The target is the PapB/FocB family fimbrial expression transcriptional regulator from Enterobacteriaceae.

Target sequence: METFKFTCKKNIKPGSIYHDQLMLLAELAKINSERVISALDDHLVNGMSRKDACKKNEVSQGYLSLSLRRIFHANELITQIIKYYTKDNME

Starting antibody Fv, numbered sequentially along each chain: VH: QVQLVQSGAEVKKPGASVKVSCKASGYTSRFNSIHWVRQAPGQGLEWMGRIYLNYNFAKYAPRLQDRVTMTRDTSTSTVYMELSSLRSEDTAVYYCARYDPLSEKYYWGQGTTVTVSS VL: DVVMTQSPLSLPVTLGQPASISCKSSQSLLNYFGESMLHWFQQRPGQSPRRLIYKVSNRASGVPDRFSGSGSGTDFTLKISRVEAEDVGVYYCMQSKGSVNTFGQGTRLEIK

Modelled complex:
Amino acid sequence: METFKFTCKKNIKPGSIYHDQLMLLAELAKINSERVISALDDHLVNGMSRKDACKKNEVSQGYLSLSLRRIFHANELITQIIKYYTKDNME
Amino acid sequence: QVQLVQSGAEVKKPGASVKVSCKASGYTSRFNSIHWVRQAPGQGLEWMGRIYLNYNFAKYAPRLQDRVTMTRDTSTSTVYMELSSLRSEDTAVYYCARYDPLSEKYYWGQGTTVTVSS
Amino acid sequence: DVVMTQSPLSLPVTLGQPASISCKSSQSLLNYFGESMLHWFQQRPGQSPRRLIYKVSNRASGVPDRFSGSGSGTDFTLKISRVEAEDVGVYYCMQSKGSVNTFGQGTRLEIK
């Protein structure tokens, strides 16, 4: 039986994604808190440190870390599934 | 077909607030963002902020963030921009614009003239 | 804040001649994907703005091929190869790196 691992990958660096991309990822990860979305935006889109994003948005570092893991998991699934939607990669 | 219809012109006194509405019709995007941009007479464009229809989540220009609030009503597909503590320099035409990331296009409202005078 | 500086602010041009508008940002507009998040808007007299070019060099639908954009990082240029009467208006660059946007001051293009 293969065990599924949830891994925090470095493929989403601070400031490395689009704002509209974050909104899609947040919906997929079912993140509904405005404060958490704002902290994710400050961190992933605008490059603010996790500590500063938490302080500014009044979000615990633990809660932001959990939210980041859900975002990274959703992103990893997307990178796996995208090939089924593009003709150039259907091999 | 996307159409943005804004509320009518407003005349306000200094210190008051104004709330401009922007109703979207004919759109199908799940991830609409509505931008607010203003233009004082004879001046350039100033980006004020944006809001997402899917979330009650907005980002504001830093110069305005203490006076601007953007909200939405999903049942009527309407967004609102409220600017408080009005000053004469807030006299401008206020535009809403829907950004479609798939086409990279903006769809603009007709503009709302706000005049701040004593 | 990212500051966008346009030059010239006023650009009188003879019909049929080329025009060139510069836009400089106070910070690099390159994102993680190697794209510069710099766009050009046109506002004709009495009209709402419209997008001419997105991500430096991509013409929006319906924009004539006499408009072209170039540049990367912090320095960008809009060129009109042959100015026509309908090109009169104000041209703005705008950055969209991150979640806060900024317009340049505008360049007023006039026929002399």

All structures and binding effects described here are computed, not measured.

The first mutant carries light-chain p.Tyr32Glu in CDR-L1, where the tyrosine rests against target Ser16. The modelled interface deteriorates sharply relative to the starting design, which remains the running best. No reliable pose emerges, but a short, charged side chain probably cannot replace the ring's packing surface.

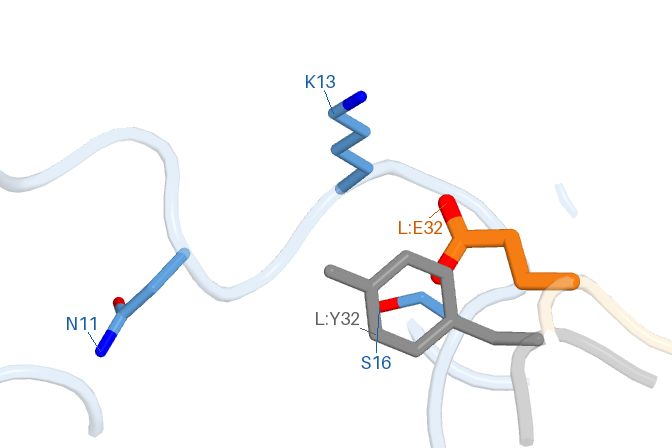
Light-chain p.Tyr32Glu is laid onto the earlier pose, with the old side chain gray, the new one orange, and target Asn11, Lys13 and Ser16 blue. These views use one predicted model apiece and draw its polar contacts as dashes; the discussion ignores those that don't recur across predictions.

Heavy-chain p.Asn56Arg replaces a CDR-H2 asparagine that packs against target Glu34 and hydrogen-bonds to it. The edit is predicted to destabilize the complex severely. The mutant cannot be placed with confidence; despite its complementary charge, arginine may be too long for this close polar contact.

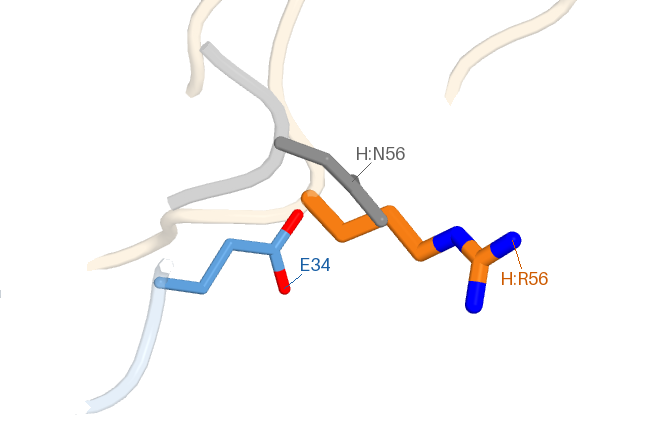
Heavy-chain p.Asn56Arg is shown with target Glu34.

In CDR-L1, light-chain p.Phe33Ile removes a ring that lies against target Tyr18. The modelled interface deteriorates markedly. No dependable pose is available to explain the loss, which could reflect a poor fit of isoleucine in this design as much as the missing ring.

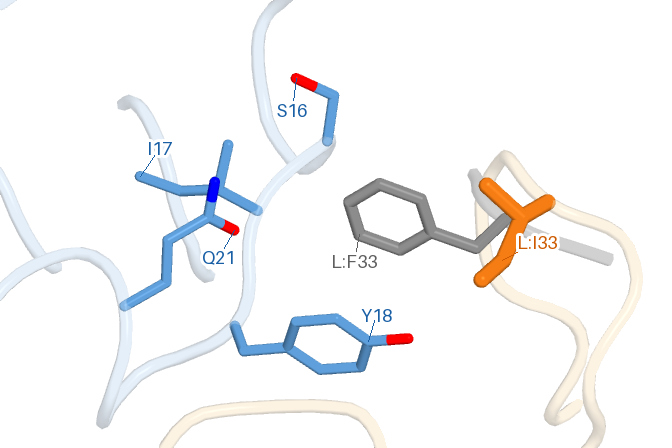
Light-chain p.Phe33Ile is overlaid on the earlier pose beside target Ser16, Ile17, Tyr18 and Gln21.

Light-chain p.Gly98Arg adds a long side chain in CDR-L3, where glycine only grazes target His19, Val45 and Asn46. This is predicted to destabilize the complex. The new contacts are uncertain, but arginine may crowd the site or disfavor a loop conformation that glycine allows.

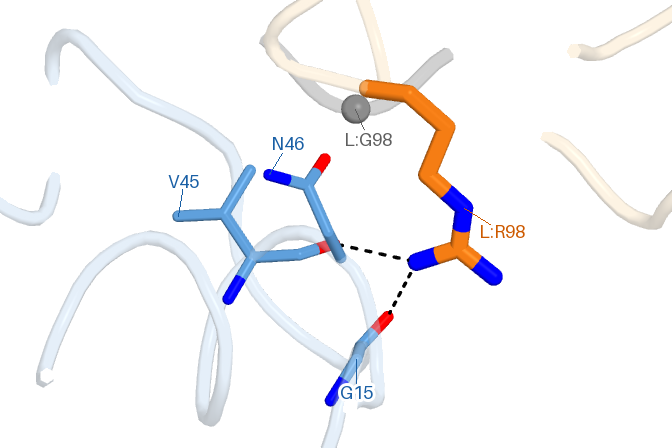
Light-chain p.Gly98Arg is shown with target Gly15, Val45 and Asn46.

Light-chain p.Ser99Gln alters the adjacent serine, which touches target His19, hydrogen-bonds to target Asp41 and Asn46, and also bonds to Asn46 through its backbone. A large deterioration of the modelled interface follows. The mutant has no well-defined pose; glutamine is polar, but probably overshoots the partners that a short hydroxyl side chain reaches.

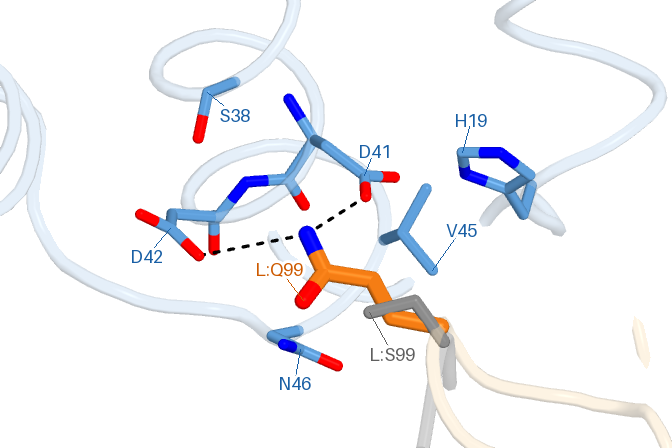
Light-chain p.Ser99Gln appears among target residues including His19, Asp41 and Asn46.

Heavy-chain p.Tyr55Arg changes a CDR-H2 tyrosine that packs against target Met23 and Ile37 and hydrogen-bonds to the target backbone at Glu27 and Ile31. The modelled interface improves, and the mutant becomes the running best. Arginine keeps the packing and the Ile31 bond while forming a salt bridge with Glu27. Elsewhere, heavy-chain Lys59 gains contact with target His19 and loses both a salt bridge to target Asp42 and its proximity to the like-charged target Lys56. Light-chain Tyr32 reaches target Lys13, and heavy-chain Phe57 loses contact with His19. The new salt bridge may help, but so may removing a bulky, rigid ring.

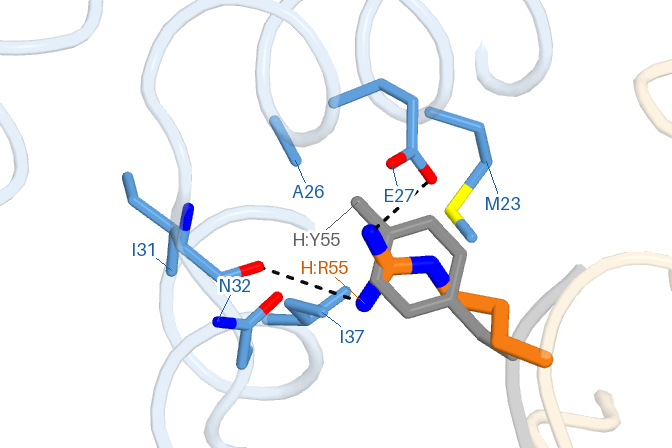
Heavy-chain p.Tyr55Arg is shown with target residues including Met23, Glu27, Ile31 and Ile37.

Heavy-chain p.Asn32Asp introduces a charge at a CDR-H1 position with no persistent target contact. Relative to the new running best, it is predicted to destabilize the complex. Aspartate does not engage the target either, so direct contacts leave the result unexplained.

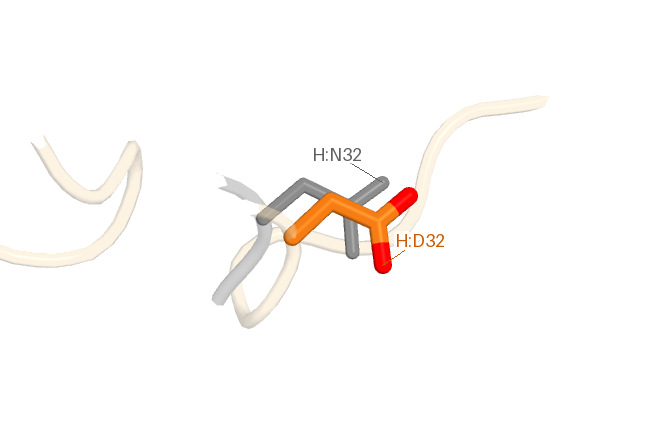
Heavy-chain p.Asn32Asp is shown with no target residue near enough to draw.

With heavy-chain p.Lys59Tyr, an aromatic ring replaces the CDR-H2 lysine that touches target His19 and forms a salt bridge with target Asp41. The modelled interface deteriorates steeply. No trustworthy pose results, and the likely cost is the loss of a positive charge facing an acidic patch, perhaps compounded by the ring's bulk.

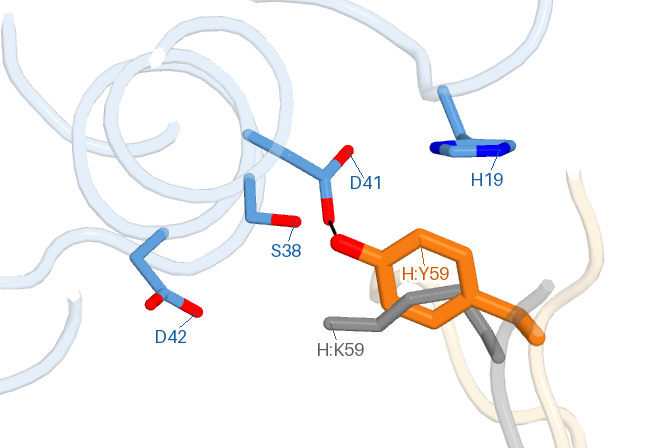
Heavy-chain p.Lys59Tyr is shown with target His19, Ser38, Asp41 and Asp42.

Heavy-chain p.Ala58Ile enlarges a CDR-H2 residue that has no consistent contact with the target. The edit is predicted to stabilize the complex and joins Arg55 in the running best. Isoleucine only brushes target Glu34 and Ser38, but nearby contacts change. Heavy-chain Arg55 now packs against target Glu27 and hydrogen-bonds to the target backbone at Met23 instead of Ile31, while heavy-chain Asn56 bonds to the backbone of target Asn32. Hydrogen bonds from heavy-chain Tyr52 to target Asp20 and from heavy-chain Asn54 to target Glu27 are lost. The benefit is plausibly indirect, with the branched side chain adjusting how the loop sits.

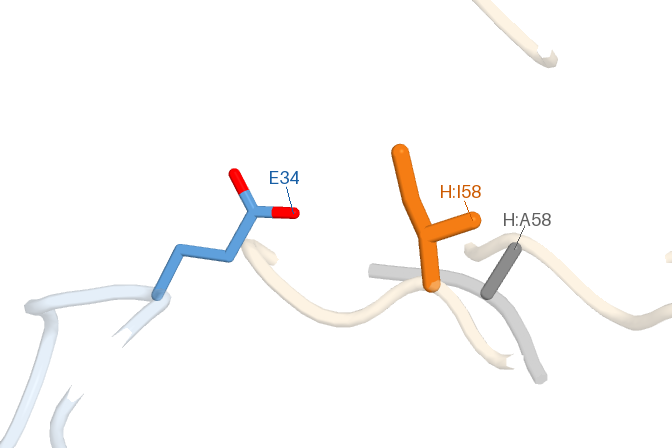
Heavy-chain p.Ala58Ile is shown near target Glu34.

Heavy-chain p.Arg55Leu replaces the arginine that packs against target Met23 and Glu27, bonding to the backbone of the former and pairing with the charge of the latter. The modelled interface improves, so the running best now carries Leu55 with Ile58. Leucine retains only the Met23 packing. The contacts alone do not account for the gain, though a compact hydrophobic side chain may suit methionine while costing less to desolvate and immobilize than arginine.

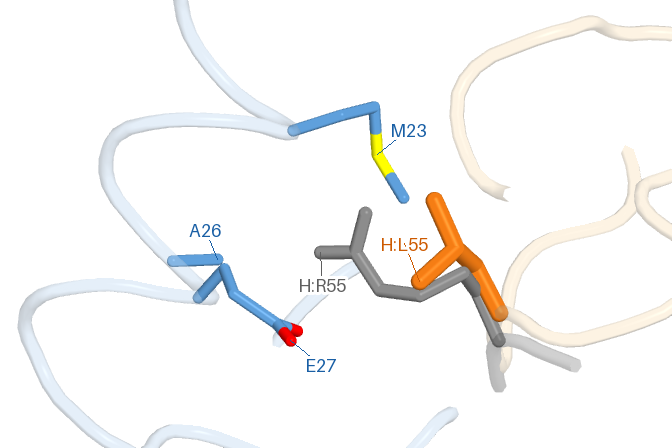
Heavy-chain p.Arg55Leu is shown with target Met23, Ala26 and Glu27.

Light-chain p.Phe33Val shrinks the CDR-L1 phenylalanine, which now contacts target Ile17 and Tyr18. The modelled interface is essentially unchanged, and the edit is not retained. Valine still packs against Tyr18, suggesting that a ring is dispensable in this design. The contrast with isoleucine could arise from side-chain shape or from the intervening heavy-chain edits.

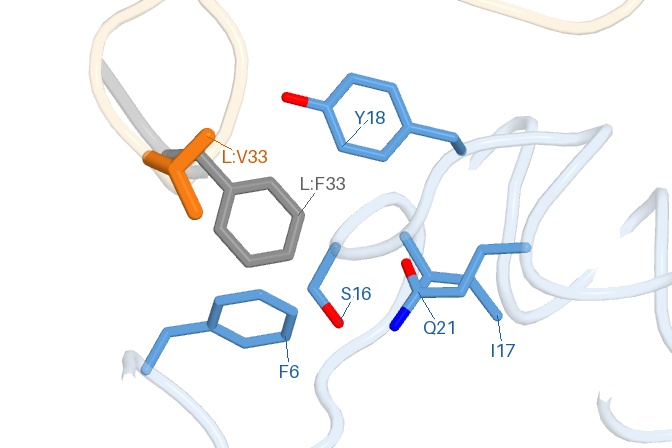
Light-chain p.Phe33Val appears with target Phe6, Ser16, Ile17, Tyr18 and Gln21.

Heavy-chain p.Phe57Glu substitutes an acid for the CDR-H2 ring seated against target His19, Met23, Ile37 and Asp41. It is predicted to destabilize the complex greatly. No reliable arrangement is found; glutamate would probably forfeit the hydrophobic packing and bring a repelling charge toward Asp41.

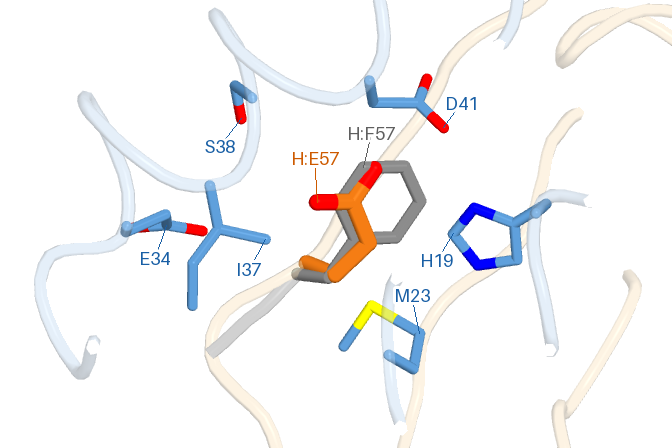
Heavy-chain p.Phe57Glu is laid onto the earlier pose among target residues including His19, Met23, Ile37 and Asp41.

In CDR-H1, heavy-chain p.Arg30Thr replaces an arginine that forms a salt bridge with target Glu27. The modelled interface deteriorates substantially. Threonine scarcely reaches Glu27, heavy-chain Phe31 loses contact with that residue, and heavy-chain Arg50 and Tyr52 no longer pack against target His19. Heavy-chain Leu55 gains packing with target Ala26 and Glu27, and Tyr52 bonds to target Asp20, apparently without compensating. The salt bridge may therefore help position the wider heavy-chain surface.

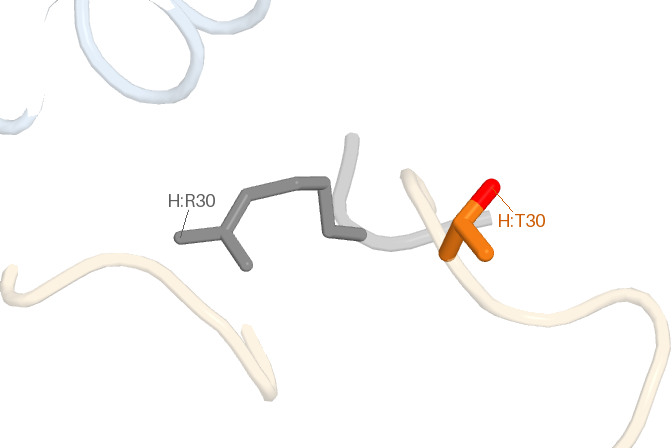
Heavy-chain p.Arg30Thr is shown with the old binder laid onto the new pose and no target residue close enough to draw.

Heavy-chain p.Phe31Lys changes the neighboring residue, whose ring covers target Met23, Leu24 and Glu27. Strong destabilization of the complex is predicted. The mutant's placement is unresolved, but any attraction to Glu27 seems insufficient to offset putting a charge against methionine and leucine.

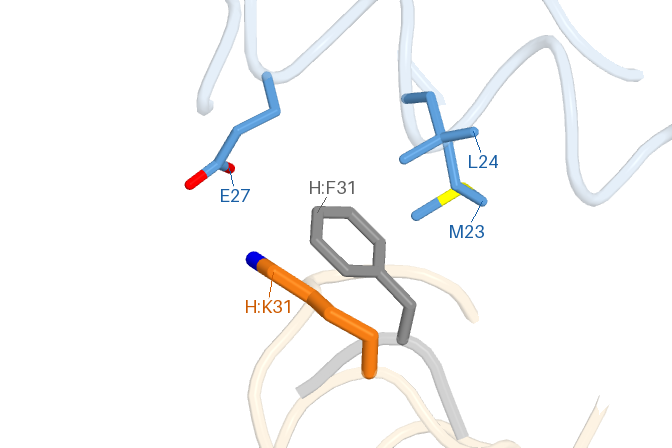
Heavy-chain p.Phe31Lys is overlaid on the earlier pose beside target Met23, Leu24 and Glu27.

Light-chain p.Tyr32Phe removes the hydroxyl from the CDR-L1 ring that meets target Ser16. Predicted stability stays about level, and the running best keeps its tyrosine. Phenylalanine preserves the Ser16 contact and also touches target Lys13. Together with the glutamate mutant, this suggests that the ring matters more than its hydroxyl.

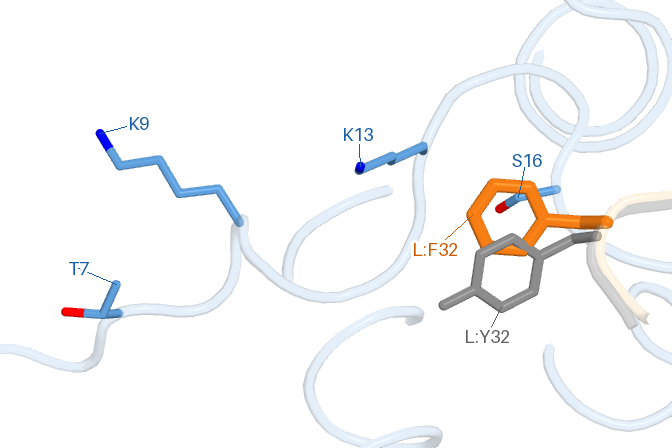
Light-chain p.Tyr32Phe is shown with target Thr7, Lys9, Lys13 and Ser16.

Heavy-chain p.Phe57Asn puts a neutral amide where phenylalanine contacts target His19, Met23, Ile37 and Asp41. The modelled interface deteriorates drastically, leaving no convincing pose. Because both asparagine and glutamate fare poorly, lost hydrophobic bulk is a likelier explanation than charge repulsion alone.

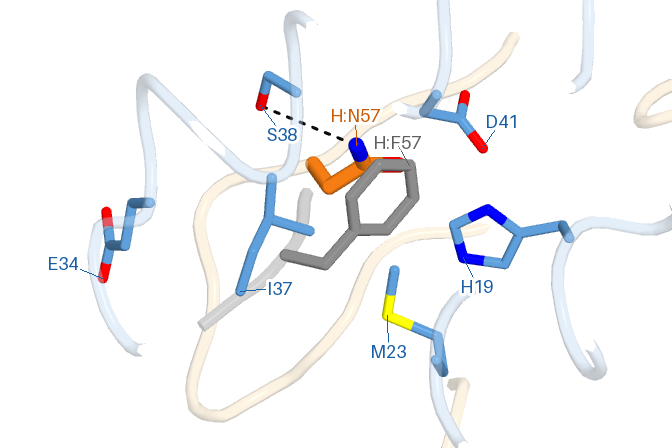
Heavy-chain p.Phe57Asn appears among target residues including His19, Met23, Ile37 and Asp41.

Light-chain p.Ser99Tyr replaces the CDR-L3 serine that lies against target His19 and hydrogen-bonds to target Asp41 and Asn46. The edit is predicted to destabilize the complex severely. Tyrosine instead packs against Asp41 and bonds to target Asp42. Heavy-chain Arg50 and Tyr52 lose their packing with His19, and Arg50 also loses its salt bridge to target Asp20. As with glutamine, the larger side chain probably cannot fit the serine's polar network.

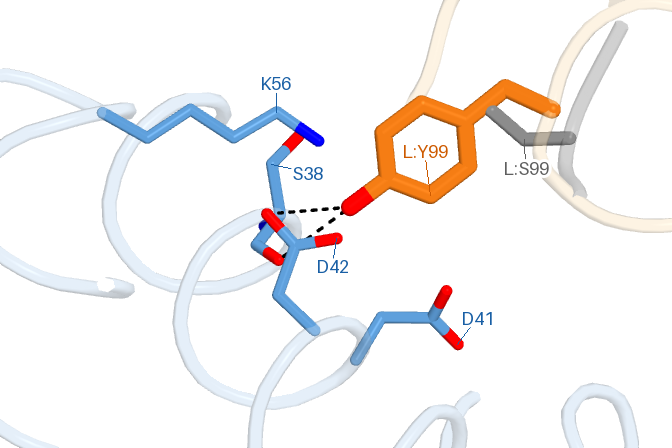
Light-chain p.Ser99Tyr is shown with the old binder laid onto the new pose, beside target Ser38, Asp41, Asp42 and Lys56.

The best design overall carries heavy-chain p.Tyr55Leu + p.Ala58Ile. Its modelled interface improves greatly on that of the starting design, although confidence in the predicted interface is only moderate.

Final sequence: VH: QVQLVQSGAEVKKPGASVKVSCKASGYTSRFNSIHWVRQAPGQGLEWMGRIYLNLNFIKYAPRLQDRVTMTRDTSTSTVYMELSSLRSEDTAVYYCARYDPLSEKYYWGQGTTVTVSS VL: DVVMTQSPLSLPVTLGQPASISCKSSQSLLNYFGESMLHWFQQRPGQSPRRLIYKVSNRASGVPDRFSGSGSGTDFTLKISRVEAEDVGVYYCMQSKGSVNTFGQGTRLEIK

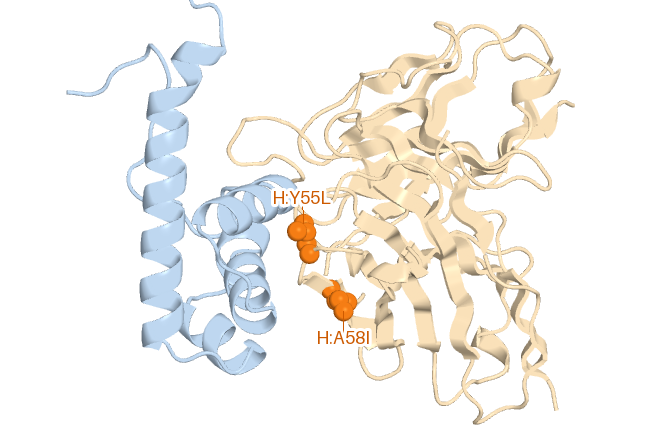
The final complex is shown with the target pale blue, the binder pale orange, and the side chains from heavy-chain p.Tyr55Leu + p.Ala58Ile as orange spheres.

The predictions favor a binder that covers target Met23, Leu24 and Ile37 with hydrophobic side chains: rings at heavy-chain Phe31 and Phe57 and a compact Leu55, with Ile58 probably supporting the loop. Around this patch, they favor positive charge at heavy-chain Arg30, facing target Glu27, and at heavy-chain Lys59, facing target Asp41 and Asp42. Heavy-chain Arg50 and Tyr52 engage the target His19 and Asp20 region, although no mutant tests them directly.

Small residues are preferred at heavy-chain Asn56 and light-chain Gly98 and Ser99, with the asparagine and serine supplying hydrogen bonds. Along target Ser16 to Tyr18, light-chain position 32 accepts tyrosine or phenylalanine, and position 33 accepts phenylalanine or valine in the final design, whereas isoleucine fares poorly in the starting one. The predictions argue against replacing the rings at heavy-chain 31 and 57 or light-chain 32 with strongly polar side chains, removing the positive charges at heavy-chain 30 and 59, placing aspartate at heavy-chain 32, or enlarging the small contact residues, even when an opposite charge lies nearby.